Scientist: This site on a SnoaL-like domain-containing protein mixes acidic side chains with hydrophobic and aromatic ones. How does a nanobody cover such a surface and repay the cost of displacing its water?

The target is: MRPSLAWALILLLLPAGCAGRPDDRAAILDLLRQEAQGVVAQDLGALMVLWAEDAVVTDAAHTPDDPSDDLVWRGRDAIRDRYVHLVFPGGAKEAGPLDVRIEVRGDRATAWSTTHIGEEIAPGGDRWTFVRRGGRWLLESLTYNLEPPP

The starting nanobody is: QVQLQQSGGGLVQAGGSLRLSCAASGRTLYVKVIGWFRQAPGKEREFVGGIRTRAGITTYADSVRGRFTISRDDAKATVYLQMNSLKPEDTAVYYCATKLGPGYSLRLESMTIWGQGTQVTVSS

Computed backbone of the complex, before any changes:
Amino acid sequence: MRPSLAWALILLLLPAGCAGRPDDRAAILDLLRQEAQGVVAQDLGALMVLWAEDAVVTDAAHTPDDPSDDLVWRGRDAIRDRYVHLVFPGGAKEAGPLDVRIEVRGDRATAWSTTHIGEEIAPGGDRWTFVRRGGRWLLESLTYNLEPPP
Amino acid sequence: QVQLQQSGGGLVQAGGSLRLSCAASGRTLYVKVIGWFRQAPGKEREFVGGIRTRAGITTYADSVRGRFTISRDDAKATVYLQMNSLKPEDTAVYYCATKLGPGYSLRLESMTIWGQGTQVTVSS
């Protein structure tokens, strides 16, 4: 008895790429490196290509569970404005999140890190999310200033 | 882009009170902290106290805790330093400062924008 052509096509069409790949962690770490390098170099063009169109950045303002004092930048245009008017004027000479932990689930990922931008070092300060689209990992969100309450 | 204008100050007797003001202008949404610093003649500038402007959370140097109070007026984008029980050793030029950038540090070396300074003189 021969399997139908429809069964063979179904087997050939099963997605292979929903699970995390061995190089996904390296690609995500490279995104974080590129963001840090772009911040120090003040290279807006290099920075903006890293972000998903619908990305969100949130300053949690070190106030646990109180979103009313958060600052939120939604979408690439707002995130660009944040780089130009908030981040670059800070004048950081070095940057790069430390102690990065990454969890990958298919085409999505989350990272936690110690904030490092200029002289700012804050353990537990960052939560990043990532989405894989068109074969590329992109920054989906950053929430920062998350340090736990005293 | 962000400017800080100070007012207040002057001469007061020991035990007296003064209130200093620090008014922000420009892109005031990005003024997330205000630090107060002081510099006595021949001394290095030192931290006095600070505020996270949106949350209203304050912190103080040990030398002024209980005597100095920082408050804000959001409508005027202004932060105040209320100085009570003043002592001759409080005599200094007082500065307000902020930092641009994503952090909330109140460290002296993190400050990027400074007010012009206000003299406070406490006579015995």

Colleague: We can reason from models, since every structure and binding outcome here is computed rather than measured. Numbering runs sequentially along each chain, without an antibody scheme. Each candidate edits the incumbent, the best binder so far.

Scientist: The binder's Gly103, in CDR3, only grazes target Glu120 and Asn145. Does binding survive Gly103Tyr intact?

Colleague: Yes, predicted binding is about the same, so the incumbent stays. Tyrosine lies against target Thr115, Ile117, Glu120 and Tyr144, and nearby binder residues gain contacts. However, CDR1 loses contacts with target Leu71, Trp73 and Asp81, which may cancel the gain.

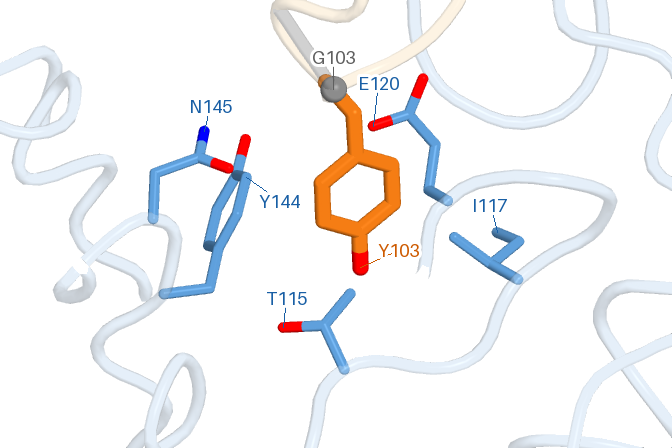
Gly103Tyr near target Thr115, Ile117, Glu120 and Tyr144, with the old residue gray, the new orange and the target's blue. Each close-up shows one of several predicted models, with close polar atoms joined by dashes; the description keeps to bonds found in a majority of the models.

Scientist: Lys32 in CDR1 forms a salt bridge with target Asp59. Does the Lys32Leu candidate bind more tightly than the incumbent?

Colleague: Yes, it is predicted to, and it becomes the incumbent. Leucine only brushes target Asp59, Leu71 and Leu86, while binder Pro102 gains contact with Leu86 and loses its backbone hydrogen bond to target Asn145. Perhaps desolvating lysine costs more than its salt bridge returns.

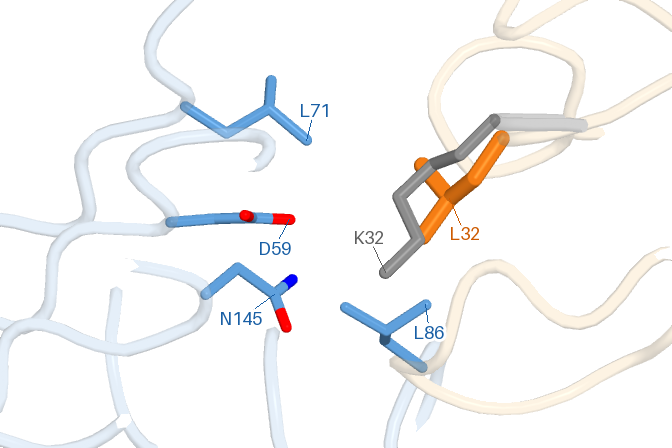
Lys32Leu beside target Asp59, Leu71 and Leu86.

Scientist: Binder Gly103 now just skims target Glu120. Before I put Gly103Met on the order sheet, does it hurt binding?

Colleague: No, it helps in the prediction and is carried forward. Methionine nestles against target Thr115, Ile117, Glu120 and Asn145, and binder Pro102 regains its hydrogen bond. A flexible chain probably fills this space without the disturbance that accompanies tyrosine's ring.

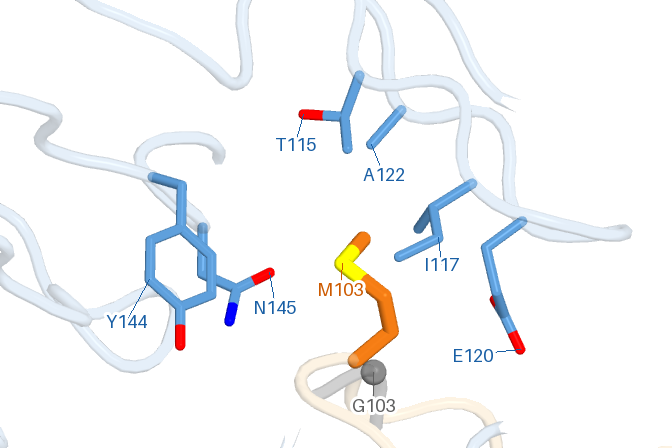
Gly103Met among target Thr115, Ile117, Glu120 and Asn145.

Scientist: Arg27 in CDR1 rests against target His85 and hydrogen-bonds to it. True or false: Arg27Leu would outperform the incumbent.

Colleague: False, the two are predicted to tie, so arginine stays. Leucine keeps the His85 contact without the hydrogen bond, suggesting that bond adds little.

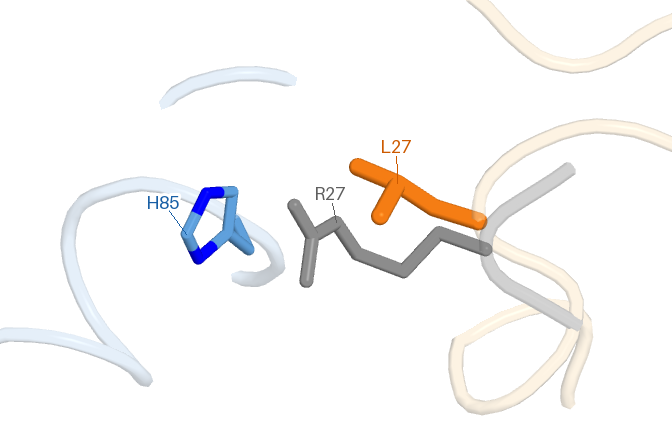
Arg27Leu next to target His85.

Scientist: Leu100 in CDR3 leans on target Pro89. Does binding survive Leu100Gly intact?

Colleague: Yes, intact in the model, and the incumbent stands. Glycine scarcely reaches target Leu86, Pro89 and Gly90, so leucine's packing appears dispensable.

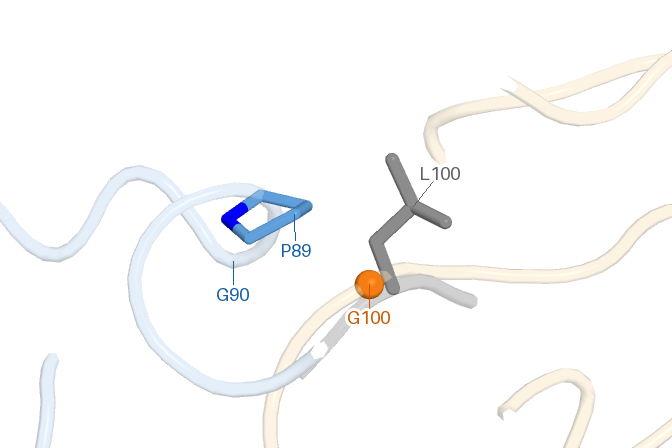
Leu100Gly beside target Pro89 and Gly90.

Scientist: Back to binder Arg27 and its hold on target His85. Does Arg27Tyr bind more tightly than the incumbent?

Colleague: No, computed binding is essentially unchanged, and the edit is dropped. Tyrosine also sits against His85, which seems to accept quite different neighbours.

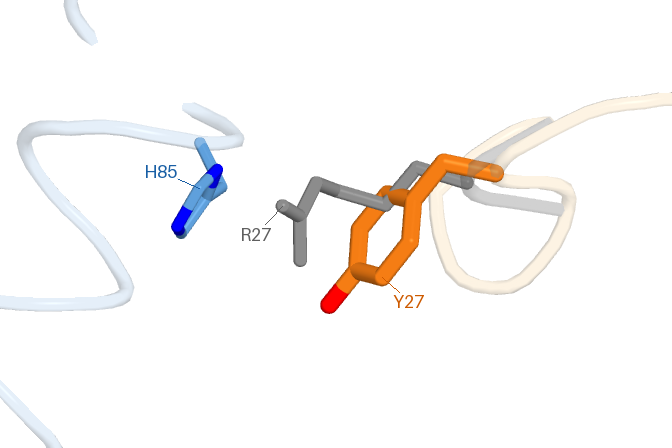
Arg27Tyr alongside target His85.

Scientist: Ala55 in CDR2 touches target Asp69. Before I order Ala55Ser, does it hurt binding?

Colleague: No, it is predicted to be neutral, and alanine remains. Serine makes the same contact, and its hydroxyl apparently finds no useful partner.

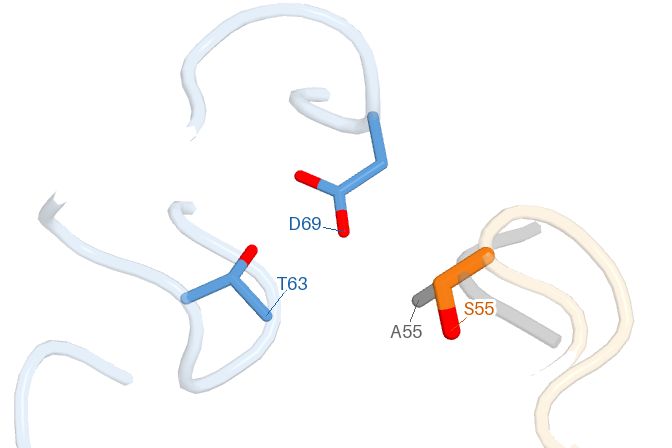
Ala55Ser near target Thr63 and Asp69.

Scientist: Binder Met103 contacts target Thr115, Ile117, Glu120 and Asn145. True or false: Met103Ala would outperform the incumbent.

Colleague: False, it is expected to underperform, so methionine stays. Alanine retains only the Glu120 contact, and binder Pro102 loses its hydrogen bond to Asn145. A methyl group is probably too short to span this patch.

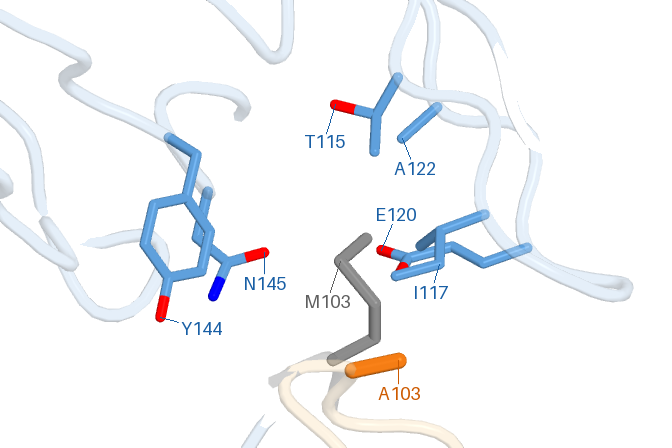
Met103Ala with target Thr115, Ile117, Glu120 and Asn145.

Scientist: Arg54 in CDR2 hydrogen-bonds to the backbone of target Asp69 and Asp70 and touches Leu71. Binder Leu100 meets target Pro89, and binder Gly101 shares a backbone hydrogen bond with target Leu86. Does binding survive Arg54Phe, Leu100Tyr and Gly101Tyr together?

Colleague: No, predicted binding weakens sharply, and the candidate is discarded. No reliable placement emerges, so its contacts are unknown. Losing arginine's hydrogen bonds or crowding the glycine position could matter, but the edits cannot be separated.

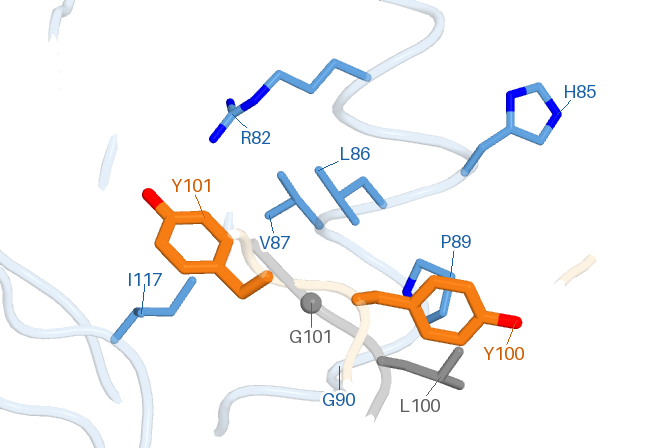
Gly101Tyr and Leu100Tyr with target His85, Leu86, Pro89 and Gly90.

Scientist: Pro102 in CDR3 sits against target Leu86, Ile117 and Tyr144, with a backbone hydrogen bond to Asn145. Does Pro102Ile bind more tightly than the incumbent?

Colleague: No, modelled binding is weaker, so proline remains. Isoleucine keeps those contacts, although binder Arg52 loses its packing against target His62. The local contacts don't explain the drop; proline's ring may help hold the loop in shape.

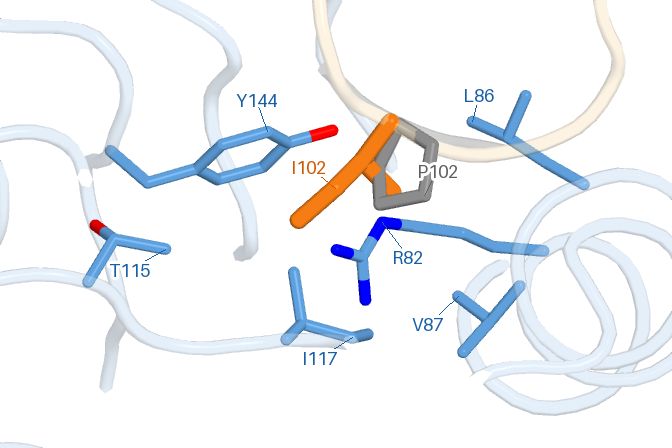
Pro102Ile among target Leu86, Ile117 and Tyr144.

Scientist: Arg52 in CDR2 touches target His62 and hydrogen-bonds to the backbone of Ala61. In CDR3, Leu108 has no lasting target contact and Ser110 grazes target Glu120. Before I order Arg52Met, Leu108Glu and Ser110Lys together, do they hurt binding?

Colleague: No, they are predicted to help, and all three join the incumbent. Methionine keeps the His62 contact, glutamate finds no steady partner, and lysine forms salt bridges with target Glu119 and Glu120. Matching that acidic patch is a plausible reason, though no edit is isolated.

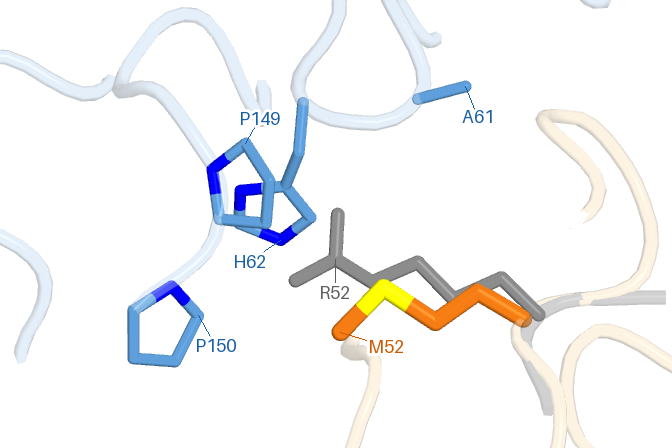
Arg52Met near target Ala61, His62 and Pro149.

Scientist: Binder Arg27 still bonds to target His85, and binder Ala55 skims target Ala61, Thr63 and Asp69. Binder Pro102 meets target Leu86, Tyr144 and Asn145. True or false: Arg27His, Ala55His and Pro102Ser together would outperform the incumbent.

Colleague: False, they are predicted to underperform by a wide margin, and none is kept. Binder His27 and Ser102 preserve the old contacts, while His55 presses against target Ala61 and Thr63 and hydrogen-bonds to the Ala61 backbone. The contacts don't explain the loss. Removing proline's rigidity might contribute, consistent with Pro102Ile.

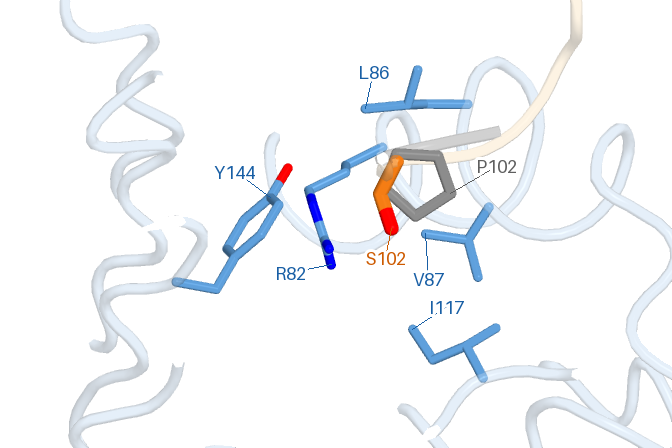
Pro102Ser beside target Leu86, Ile117 and Tyr144.

Scientist: In CDR1, Leu29 brushes target Leu71, and Leu32 lightly touches target Asp59, Leu71 and Leu86. Binder Gly101 has its backbone bond to Leu86. Does binding survive Leu29Val, Leu32Ile and Gly101Asn intact?

Colleague: No, it weakens greatly in the prediction, so the incumbent holds. Valine contacts Leu71, isoleucine has no stable partner, and asparagine meets target Gly90 while losing the Leu86 bond. Binder Leu100 gains a backbone bond to Gly90, suggesting a shifted loop, although any of the edits could contribute.

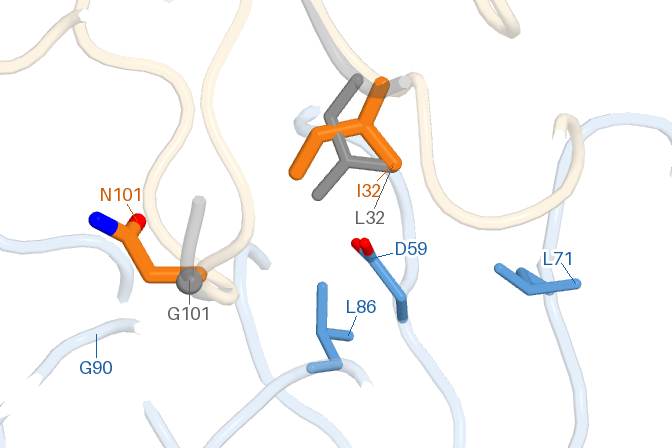
Gly101Asn and Leu32Ile with target Asp59, Leu71, Leu86 and Gly90.

Scientist: Binder Arg54 now lies along target Ala61 and Asp69, still bonding to the Asp69 and Asp70 backbone. Does Arg54Gln alone bind more tightly than the incumbent?

Colleague: No, predicted binding is far weaker, and arginine stays. The model cannot settle on a bound arrangement. Glutamine is shorter and uncharged, so it probably cannot replace arginine's hydrogen bonds or its attraction to this acidic loop.

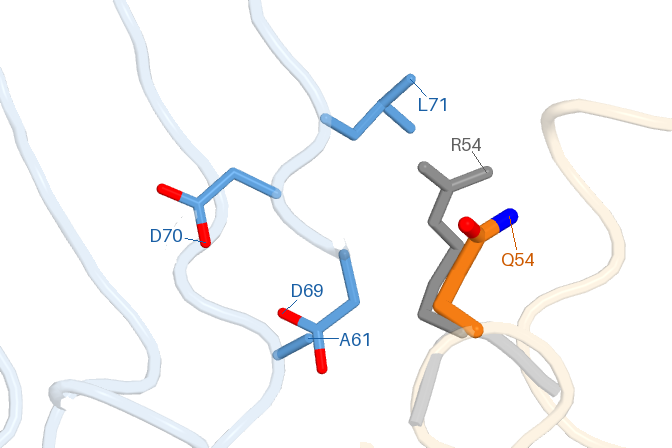
Arg54Gln, laid onto the earlier design's pose, near target Ala61, Asp69 and Asp70.

Scientist: Tyr104 in CDR3 hydrogen-bonds to target Asp59 and fits against it, Ala61, His62 and Asn145. Binder Leu100 and Gly101 still meet target Pro89 and Leu86, respectively. Before I order Leu100Phe, Gly101Ile and Tyr104Ser together, do they hurt binding?

Colleague: Yes, predicted binding suffers severely, and they are rejected. With no trustworthy pose, the cause is uncertain. Serine may leave the ring's space empty, and isoleucine may hinder the backbone's close approach.

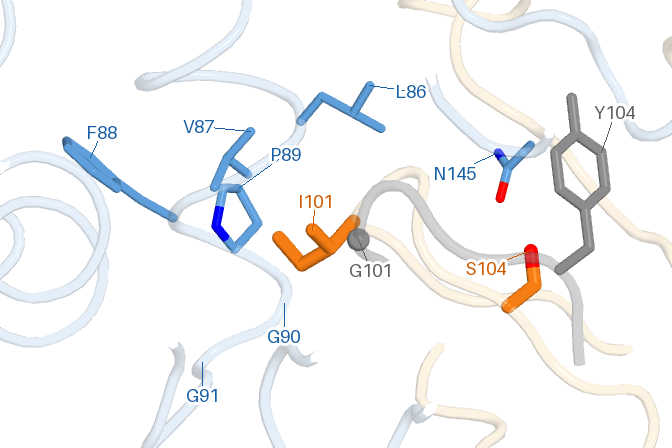
Tyr104Ser and Gly101Ile, laid onto the earlier design's pose, with target Leu86, Pro89, Gly90 and Asn145.

Scientist: Tyr30 in CDR1 contacts target Leu71, Trp73, His85 and Leu86, hydrogen-bonding to Trp73 and Asp81. Binder Arg27 and Tyr104 bond to target His85 and Asp59, respectively. True or false: Arg27Phe, Tyr30Phe and Tyr104Pro together would outperform the incumbent.

Colleague: False, the candidate is expected to fall far short and is set aside. Both phenylalanines touch His85, and Phe30 also keeps Trp73 and Leu86, but those hydrogen bonds vanish and proline merely grazes target Asn145. Since position 27 tolerates other substitutions, the tyrosine edits are the likelier causes.

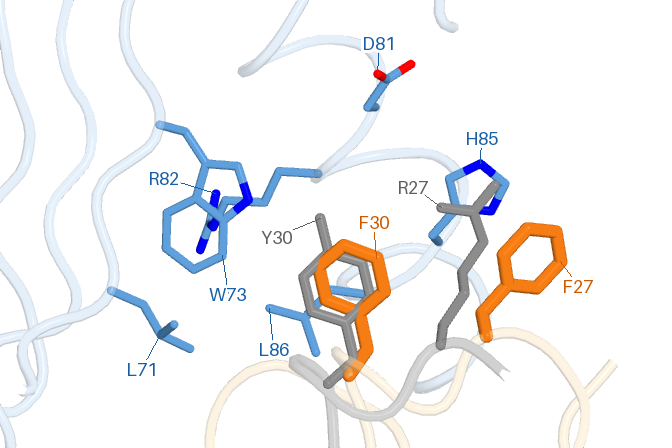
Tyr30Phe and Arg27Phe near target Trp73, Asp81, His85 and Leu86.

Scientist: Binder Ala55 skims target Ala61, Thr63 and Asp69, while binder Gly101 and Tyr104 keep their bonds to target Leu86 and Asp59. Does binding survive Ala55Gln, Gly101Ser and Tyr104Trp intact?

Colleague: No, modelled binding weakens, and the incumbent stays. Glutamine hydrogen-bonds to the target's Ala61 backbone, and tryptophan keeps tyrosine's partners except target Asn145. Serine loses the Leu86 bond, and binder Lys110 loses its bridge to target Glu120. These losses may outweigh the gain, with no single edit clearly responsible.

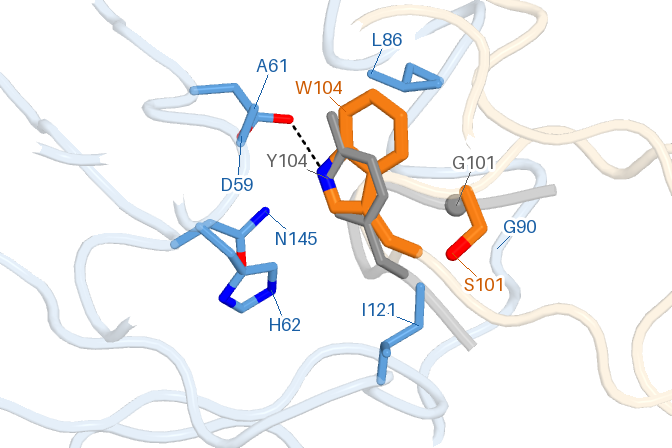
Tyr104Trp and Gly101Ser with target Asp59, His62, Leu86 and Asn145.

Scientist: Which design comes out best?

Colleague: The one carrying Lys32Leu, Arg52Met, Gly103Met, Leu108Glu and Ser110Lys. It is predicted to bind far better than the start, with a confidently modelled interface.

Its sequence is: QVQLQQSGGGLVQAGGSLRLSCAASGRTLYVLVIGWFRQAPGKEREFVGGIMTRAGITTYADSVRGRFTISRDDAKATVYLQMNSLKPEDTAVYYCATKLGPMYSLREEKMTIWGQGTQVTVSS

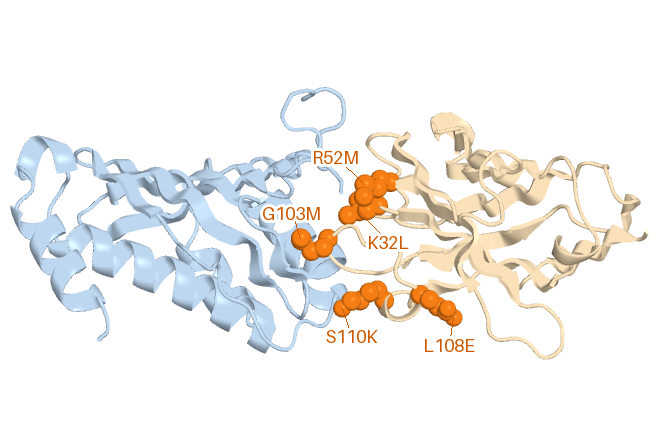
The final complex, with the target pale blue, the binder pale orange and side chains differing from the start as orange spheres.

Scientist: So what does this target want from a binder?

Colleague: The predictions favor arginine at binder position 54, reaching the backbone of target Asp69 and Asp70. In CDR3 they favor proline at 102 and a long, flexible hydrophobic side chain at 103, against target Thr115 and Glu120. At 32, leucine does better than lysine despite the lost salt bridge.

Combined edits give less direct support for glycine at 101 beside target Leu86, tyrosines at 30 and 104 bonding to target Asp81 and Asp59, and lysine at 110 facing target Glu119 and Glu120, alongside binder Met52 and Glu108. Binder positions 27, 55 and 100 tolerate the single edits tried, without gain.

The models argue against shortening the side chains at 54 or 103 or replacing the proline, and more tentatively against enlarging the glycine or removing those tyrosines. Extra contacts alone do not ensure better predicted binding, especially when others are lost elsewhere.